# Tuning an antibody against a DUF4879 protein, substitution by substitution

The target is a DUF4879 domain-containing protein from Bacillales, possibly a single domain of it: MSTFGPAPPLSFLSVYAAYSEKHPDFEYFDEFQFRSAADHGGAYMHVVTAEIGYGHLRQATMEGTRLQSIHSQHIDLTGDNIIDGWFYWWDASGFEEGQFQFQNRSTNHPWNLMSDFIFIQ

The starting design is an antibody Fv: VH: QVQLVQSGAEVKKPGASVKVSCKASGYRFRLSNMQWVRQAPGQGLEWMGEIIPLYGKAEYTENFKDRVTMTRDTSTSTVYMELSSLRSEDTAVYYCARTNILDYDSDAFDVWGQGTLVTVSS VL: DIQMTQSPSSLSASVGDRVTITCGASENIDKYLNWYQQKPGKAPKLLIYGADNLEDGVPSRFSGSGSGTDFTLTISSLQPEDFATYYCQNKYKSTYTFGQGTKVEIK

This is the structural model for those sequences.
């Protein structure tokens, strides 16, 4: 399996970006941003989350409704072909606005839970 | 939106050092690698190196590895590039730029700072 | 390291002309090729990523093509604001390399 020992725990987790019919270009979220700056909504809305490290209980909700992941992308910040983490796309279509929440729990010791949120308007 | 704002122009004497800052806003600072590129007057673009803000790890080109240090401060979303033992040929505009990690393996520099002119004169 | 060679080094063209700039790589780089525009006194601006993807906000008169070692940037109908220097760029084995640039002047 891995030549580098046990998979590292989650060390970073965030709500990263969103886009929708009303705002089709990515809106990237700043550090400490609690509300989207752009107006979102329309026929589709997608929220992108980022996590560094390995987790196995990821969950995204919009206004308390559990969302499905529709796409993922590896993160390799060091360029060594070892996956650092993942981006996930979450399908929030059907919402014009709401509280987006994301969490995950590390696969290995110390089994930490990490979470983030943003209000998408 | 996504912005990179650099420190102001510097005038230095040969043998001195310069430290240029690049403050990021509008995105998750720690997840995008930051590049430094310089451009001497009338010349093309020359890549100097990159820093990974999440890890604080930097890589430099062979031409600069002995004279450049790149650091970051996650509390202010700022990267720094320090070039030591300045020579007249180091006169250039120095740019920071971020790598867009949501691109399909292109590693494009999608946002650039405004540039910092460093003039080295005796 | 990889060599990125642009052609031509400079050109003059009239408003409305179709302009073609080429970039050759010394190794196969698949589609890992980006194009930037730089106006005098300004930072470079991303135009095309991954050989043929138009960056958001870039006018549709710009297009890119190619894969492997031969790449082309095309401006279908040159406008006065397209007077600039254009650079291709690629990452190969952890090193970023820019082409030497192509200066486009309007006559």
């Amino acid at each position: 399996m891995s030549t580098f020992g046990p998979a590292p725990p989650l060390s970073f987790l965030s709500v990263y970006a969103a886009y929708s019919e009303k705002h089709p270009d990515f809106e990237y979220f700043d550090e400490f941003q609690f509300r989207s700056a752009a107006d979102h909504g329309g026929a589709y809305m997608h929220v992108v989350t980022a996590e560094i490290g390995y987790g196995h209980l990821r969950q995204a909700t919009m206004e308390g409704t559990r969302l499905q992941s529709i796409h993922s992308q590896h993160i390799d910040l060091t360029g060594d072909n070892i996956i650092d983490g993942w981006f996930y796309w979450w399908d929030a279509s059907g919402f014009e606005e709401g509280q987006f929440q994301f969490q995950n729990r590390s696969t290995n010791h110390p089994w930490n839970l990490m979470s983030d949120f943003i209000f998408i308007q | 939106q996504v912005q990179l704002v650099q420190s102001g122009a510097e005038v230095k004497k040969p043998g001195a050092s310069v430290k240029v800052s690049c403050k990021a806003s509008g995105y998750r600072f720690r997840l995008s690698n930051m590049q430094w590129v310089r451009q001497a007057p009338g010349q093309g673009l020359e890549w100097m190196g990159e820093i990974i803000p999440l890890y604080g790890k930097a890589e430099y080109t062979e031409n600069f590895k002995d004279r450049v240090t790149m650091t970051r401060d996650t509390s202010t979303s700022t990267v720094y590039m320090e070039l030591s033992s300045l020579r007249s040929e180091d006169t250039a505009v120095y740019y920071c730029a971020r790598t867009n990690i949501l691109d399909y393996d292109s590693d494009a520099f999608d946002v650039w700072g405004q540039g910092t002119l460093v003039t080295v004169s005796s | 390291d990889i060599q990125m060679t642009q052609s031509p080094s400079s050109l003059s063209a009239s408003v409305g002309d179709r302009v073609t700039i080429t970039c050759g790589a010394s190794e196969n780089i698949d589609k890992y090729l980006n194009w930037y525009q730089q106006k005098p006194g300004k930072a470079p601006k991303l135009l095309i990523y991954g050989a043929d993807n138009l960056e958001d906000g870039v006018p549709s008169r710009f297009s890119g093509s190619g894969s492997g070692t031969d790449f082309t940037l095309t401006i279908s109908s040159l406008q006065p604001e397209d007077f600039a220097t254009y650079y291709c760029q690629n990452k190969y084995k952890s090193t970023y390399t820019f082409g030497q640039g192509t200066k486009v002047e309007i006559k």

The site combines strands rich in hydrophobic side chains, including F12, Y16, Y28, I52, F87 and W89, with loops carrying D25, F26, D30, E31, L77 and T78. Target residues have no prefix, while H: and L: mark the antibody's heavy and light chains, each numbered sequentially. Every structure and binding outcome here comes from computation, not measurement.

## 1. What happens when CDR-H1 and CDR-H2 change together?

The substitutions are G to F at position H:26, L to I at H:54 and Y to E at H:55. H:G26 makes a backbone hydrogen bond to D30, H:L54 rests against F12, I52 and L77, and H:Y55 lies along L77, T78 and D84, hydrogen-bonding to the last.

Predicted affinity falls sharply, and the variant cannot be placed reliably on the target. A glutamate near D84 might be repelled, but no single substitution can be blamed.

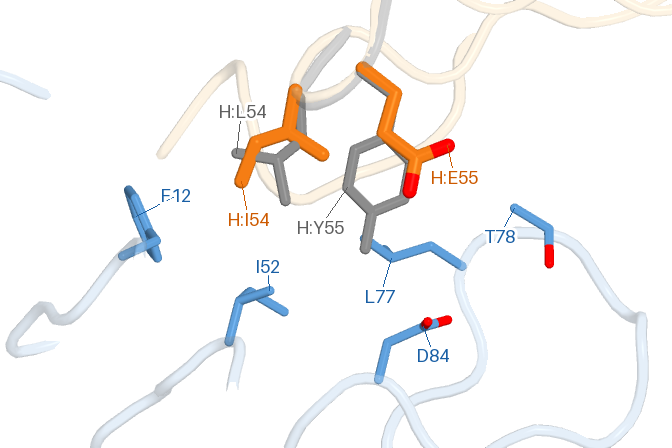
L to I at H:54 and Y to E at H:55 near F12, I52, L77, T78 and D84, with old side chains gray, new ones orange and target residues blue. Dashes in these pictures mark polar contacts in a single prediction; the description keeps to bonds found in a majority of the models.

## 2. How does CDR-H3 respond to proline and arginine?

This trial combines S to A at position H:32, L to P at H:102 and Y to R at H:104. H:L102 nestles among Y16, F26, Y28, F87 and W89, whereas H:S32 only grazes Y16 and H:Y104 only brushes Q73.

The variant ranks worse. H:P102 keeps most of its aromatic neighbors but loses Y28, and it takes over a backbone hydrogen bond to Q73 from H:I101. H:A32 and H:R104 hardly engage the target. Proline may fit the pocket less well, though its effect is not isolated.

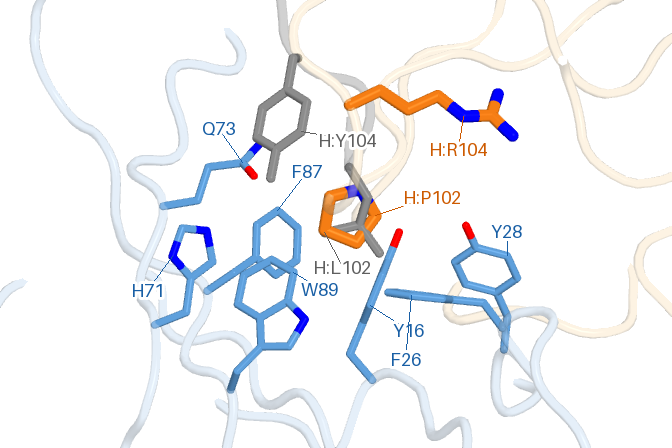
L to P at H:102 and Y to R at H:104, with Y16, F26, Y28, Q73, F87 and W89.

## 3. What does a charge do beside Y28?

The substitution is N to D at position H:100, where the CDR-H3 asparagine only skims Y28.

Computed binding goes down. H:D100 leans on Y28 and hydrogen-bonds to both it and Y16, while the framework residue H:V2 loses its contact with Y28. The new bonds may not repay the cost of stripping water from a carboxylate among aromatic rings.

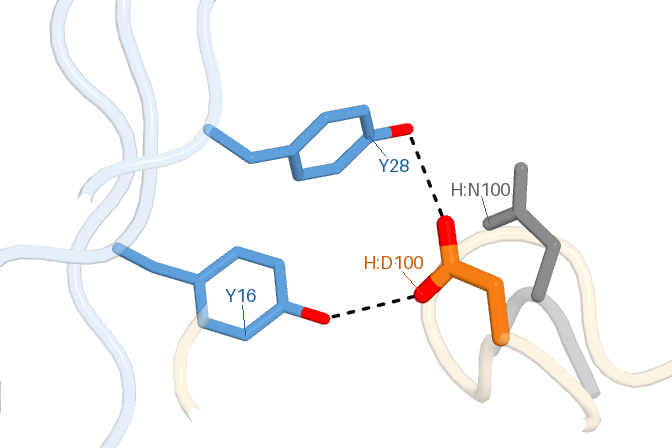
N to D at H:100, with Y16 and Y28.

## 4. What does the ring at H:104 contribute?

Here the change is Y to G at position H:104, removing a side chain that just reaches Q73.

Predicted affinity holds about steady, so the starting design stays. Glycine remains marginally in touch with Q73, and H:F29 and H:R30 gain contacts with E31. The ring apparently contributes little in this design.

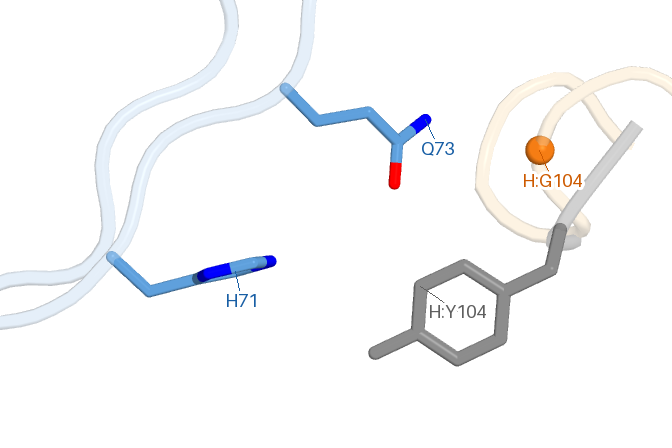
Y to G at H:104, with H71 and Q73.

## 5. Does side-chain length matter in CDR-L2?

This trial makes D to E at position L:56. The aspartate sits against D25, putting like charges close together.

The design ranks about the same and is not kept. L:E56 meets D25 just as its predecessor did, so any repulsion probably persists.

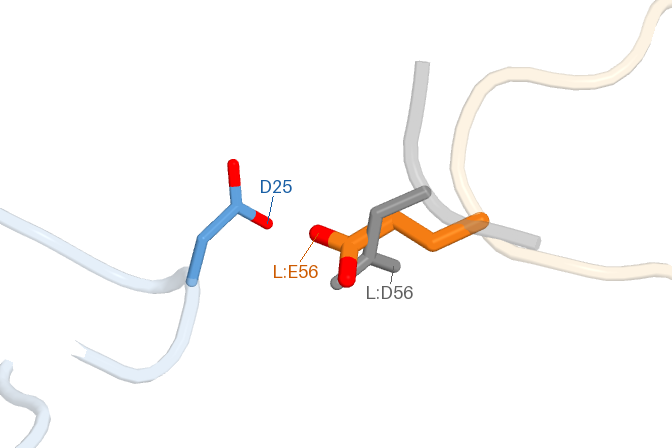
D to E at L:56, with D25.

## 6. What comes of changing side-chain sizes across the heavy-chain loops?

The substitutions are F to Y at position H:29, I to G at H:52 and L to W at H:102. H:F29 makes a backbone hydrogen bond to E31, H:I52 covers L77 and T78, and H:L102 occupies the aromatic pocket.

This variant is predicted to bind far worse, and no dependable pose emerges. Glycine could leave a gap over L77, or tryptophan could overfill the pocket, but the trial cannot separate these possibilities.

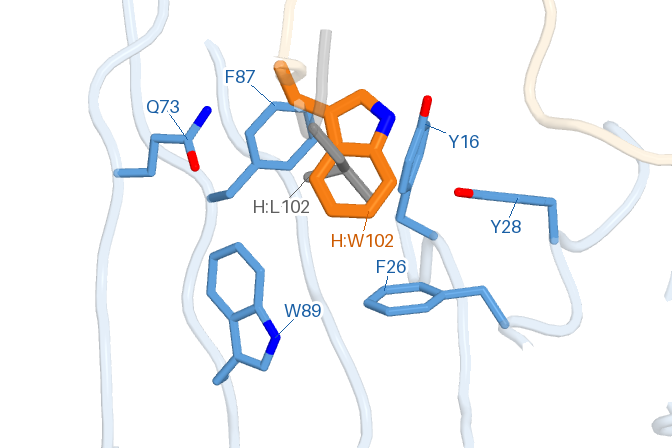
L to W at H:102, with Y16, F26, Y28, F87 and W89.

## 7. How does aspartate compare with leucine in CDR-H2?

The only substitution is L to D at position H:54, whose leucine contacts F12, I52 and L77.

Computed binding drops steeply. H:D54 retains only L77, neighboring H:Y55 no longer presses against D84, and contacts shift along CDR-H1. The likely reason is that a short, charged side chain makes a poor cover for this hydrophobic patch.

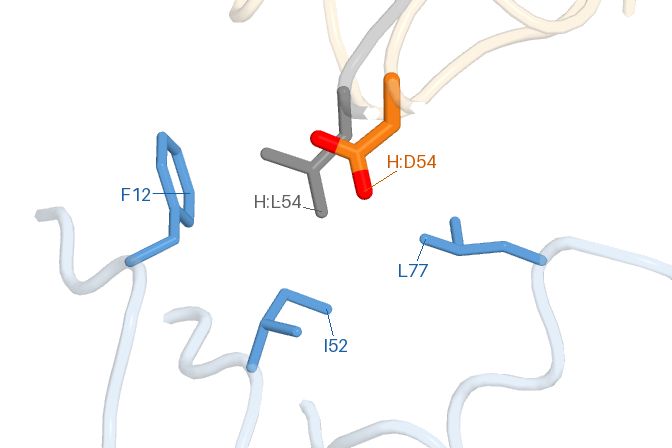
L to D at H:54, with F12, I52 and L77.

## 8. What follows from methionine and a pair of amides?

This trial brings F to N at position H:29, L to M at H:31 and Y to Q at H:104. H:F29 bonds to E31 through its backbone, H:L31 sits against F12, Y16 and I52, and H:Y104 brushes Q73.

The combination ranks far worse. Yet H:N29 preserves the backbone bond, H:M31 adds A50 and F87 to the leucine's partners, and H:Q104 stays peripheral. These contacts do not explain the drop. Perhaps the phenylalanine was supporting the shape of CDR-H1.

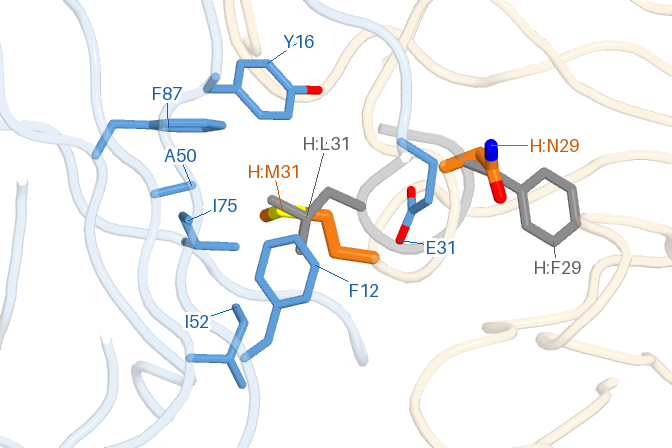
L to M at H:31 and F to N at H:29, with F12, Y16, E31, A50, I52 and F87.

## 9. Does the position of a branch matter in CDR-H3?

The substitution is I to L at position H:101. The isoleucine contacts F87, and its backbone hydrogen-bonds to Q73.

Predicted affinity rises, making this the best design so far. H:L101 keeps both interactions and also reaches L77. H:L31 gains a contact with L77 and a backbone hydrogen bond to Y16, although H:Y55 slips off T78. Moving the branch farther from the backbone seems to improve the fit between F87 and L77.

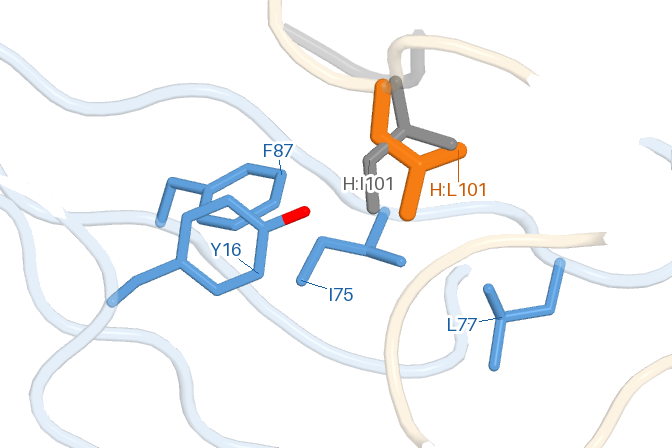
I to L at H:101, with Y16, I75, L77 and F87.

## 10. What happens when charged and polar residues turn more hydrophobic?

Building on H:L101, this trial makes R to L at position H:30, T to I at H:99 and D to Y at H:103. H:R30 now touches F12 and forms a salt bridge with E31, while the other two have no consistent target partner.

The variant is predicted to bind better, and all three substitutions carry forward. H:L30 keeps F12 but gives up the salt bridge, and H:I99 and H:Y103 still make no lasting contact. H:R28 and the framework's H:S77 pick up E31, and H:Y55 regains T78, while hydrogen bonds to D30 disappear. Leucine may suit F12, or CDR-H3 may be better supported internally; the credit cannot be divided.

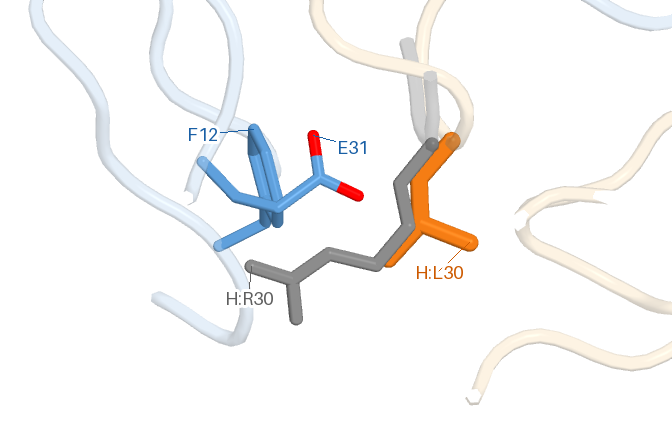
R to L at H:30, with F12 and E31.

## 11. What if the positive charge in CDR-H1 moves and CDR-H2 is trimmed?

The substitutions are Y to K at position H:27, R to H at H:28 and Y to A at H:55. H:Y27 skims the stretch from Y28 to E31. H:R28 contacts F12, S14, Y16, D30 and E31, bonds backbone to backbone with F29, and forms a salt bridge with D116. H:Y55 meets L77, T78 and D84.

Against the best design so far, computed binding goes down heavily. H:K27 takes over the salt bridge and lies along F29, D30 and E31. H:H28 touches Y16 and Y28 and hydrogen-bonds to the backbones of Y16 and F29, while H:A55 loses hold of the target. A relocated salt bridge probably cannot offset losing both the arginine's reach and the tyrosine's contacts.

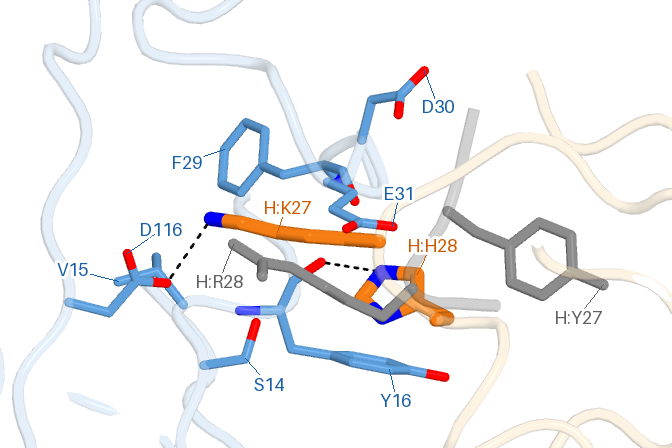
R to H at H:28 and Y to K at H:27, with S14, Y16, F29, D30, E31 and D116.

## 12. How do larger rings fare near L77?

This trial combines Y to K at position H:27, N to W at H:33 and L to Y at H:101. H:Y27 has only glancing contacts, H:N33 hydrogen-bonds to the backbone of L77, and H:L101 touches L77 and F87 while its backbone bonds to Q73.

The design ranks much worse, with no trustworthy pose. H:K27 was compatible with a pose in trial 11, so crowding by the new rings is plausible, though unproven.

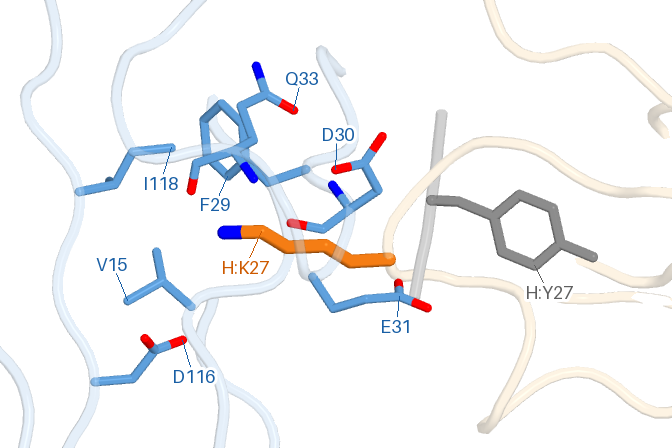
Y to K at H:27, laid onto the earlier design's pose, with F29, D30, E31 and D116.

## 13. How does tyrosine compare with leucine in CDR-H2?

The substitution is L to Y at position H:54. In the best design so far, this leucine contacts I52 and L77.

Predicted affinity is essentially unchanged, and leucine stays. H:Y54 keeps both partners, reaches F12 and hydrogen-bonds to S11. Elsewhere, H:L102 gains Y28 while H:L101 loses L77. Together with trial 7, this suggests the position needs a sizable nonpolar surface, which either leucine or tyrosine can supply.

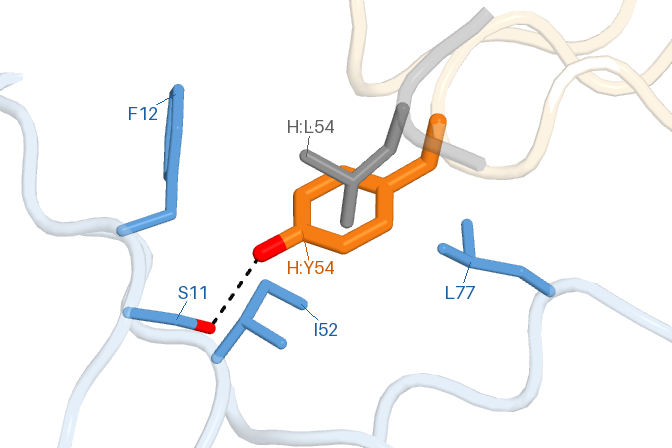
L to Y at H:54, with S11, F12, I52 and L77.

## 14. What does lysine do among aromatic rings?

The change is L to K at position H:102, where leucine is surrounded by Y16, F26, F87 and W89.

The variant is predicted to bind much worse. H:K102 loses all those contacts and makes only a backbone hydrogen bond to Q73, while H:L31 loses its bond to Y16. Lysine can pair favorably with aromatic rings, but this pocket appears to prefer a compact, uncharged occupant.

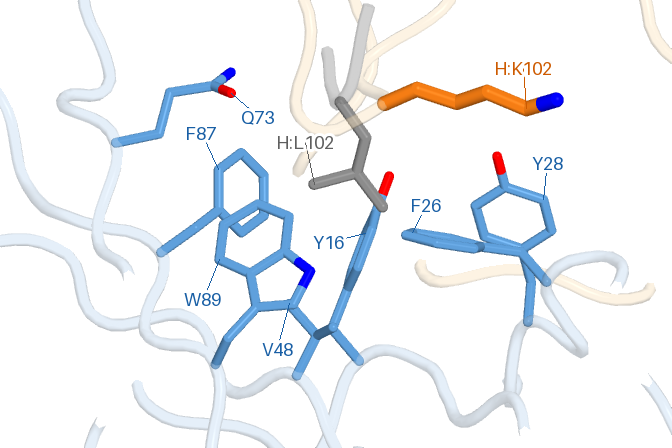
L to K at H:102, with Y16, F26, F87 and W89.

## What does this target want from a binder?

The best design overall comes from trial 10 and carries H:L30, H:I99, H:L101 and H:Y103. It ranks far better than the start, and its interface is modelled with confidence: VH: QVQLVQSGAEVKKPGASVKVSCKASGYRFLLSNMQWVRQAPGQGLEWMGEIIPLYGKAEYTENFKDRVTMTRDTSTSTVYMELSSLRSEDTAVYYCARINLLYYDSDAFDVWGQGTLVTVSS VL: DIQMTQSPSSLSASVGDRVTITCGASENIDKYLNWYQQKPGKAPKLLIYGADNLEDGVPSRFSGSGSGTDFTLTISSLQPEDFATYYCQNKYKSTYTFGQGTKVEIK

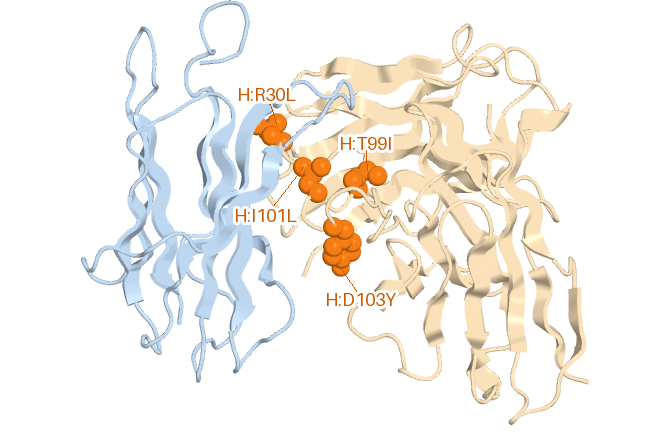
The final complex, with the target pale blue, the binder pale orange and side chains that differ from the start as orange spheres.

The predictions favor a hydrophobic center supplied by the heavy chain. The clearest preferences are leucine at H:102 in the aromatic pocket, leucine over isoleucine at H:101 between L77 and F87, and leucine or tyrosine at H:54 against I52 and L77. H:L30 and H:L31 cover F12, and H:I52 covers L77 and T78, though none was tested alone.

Polar contacts frame that center: H:R28 with D116, H:Y55 with D84, H:N33 with the L77 backbone and H:N100 with Y28. The first three changed only in combinations, all predicted to bind far worse, so keeping them is the cautious choice. H:104 tolerates glycine in the starting design, and L:56 accepts either acidic residue.

The predictions argue against aspartate at H:54 or H:100 and lysine at H:102, and more tentatively against bulky rings at H:33, H:101 or H:102. They also warn against judging a substitution by its new contacts alone, since added hydrogen bonds can accompany equal or weaker computed binding.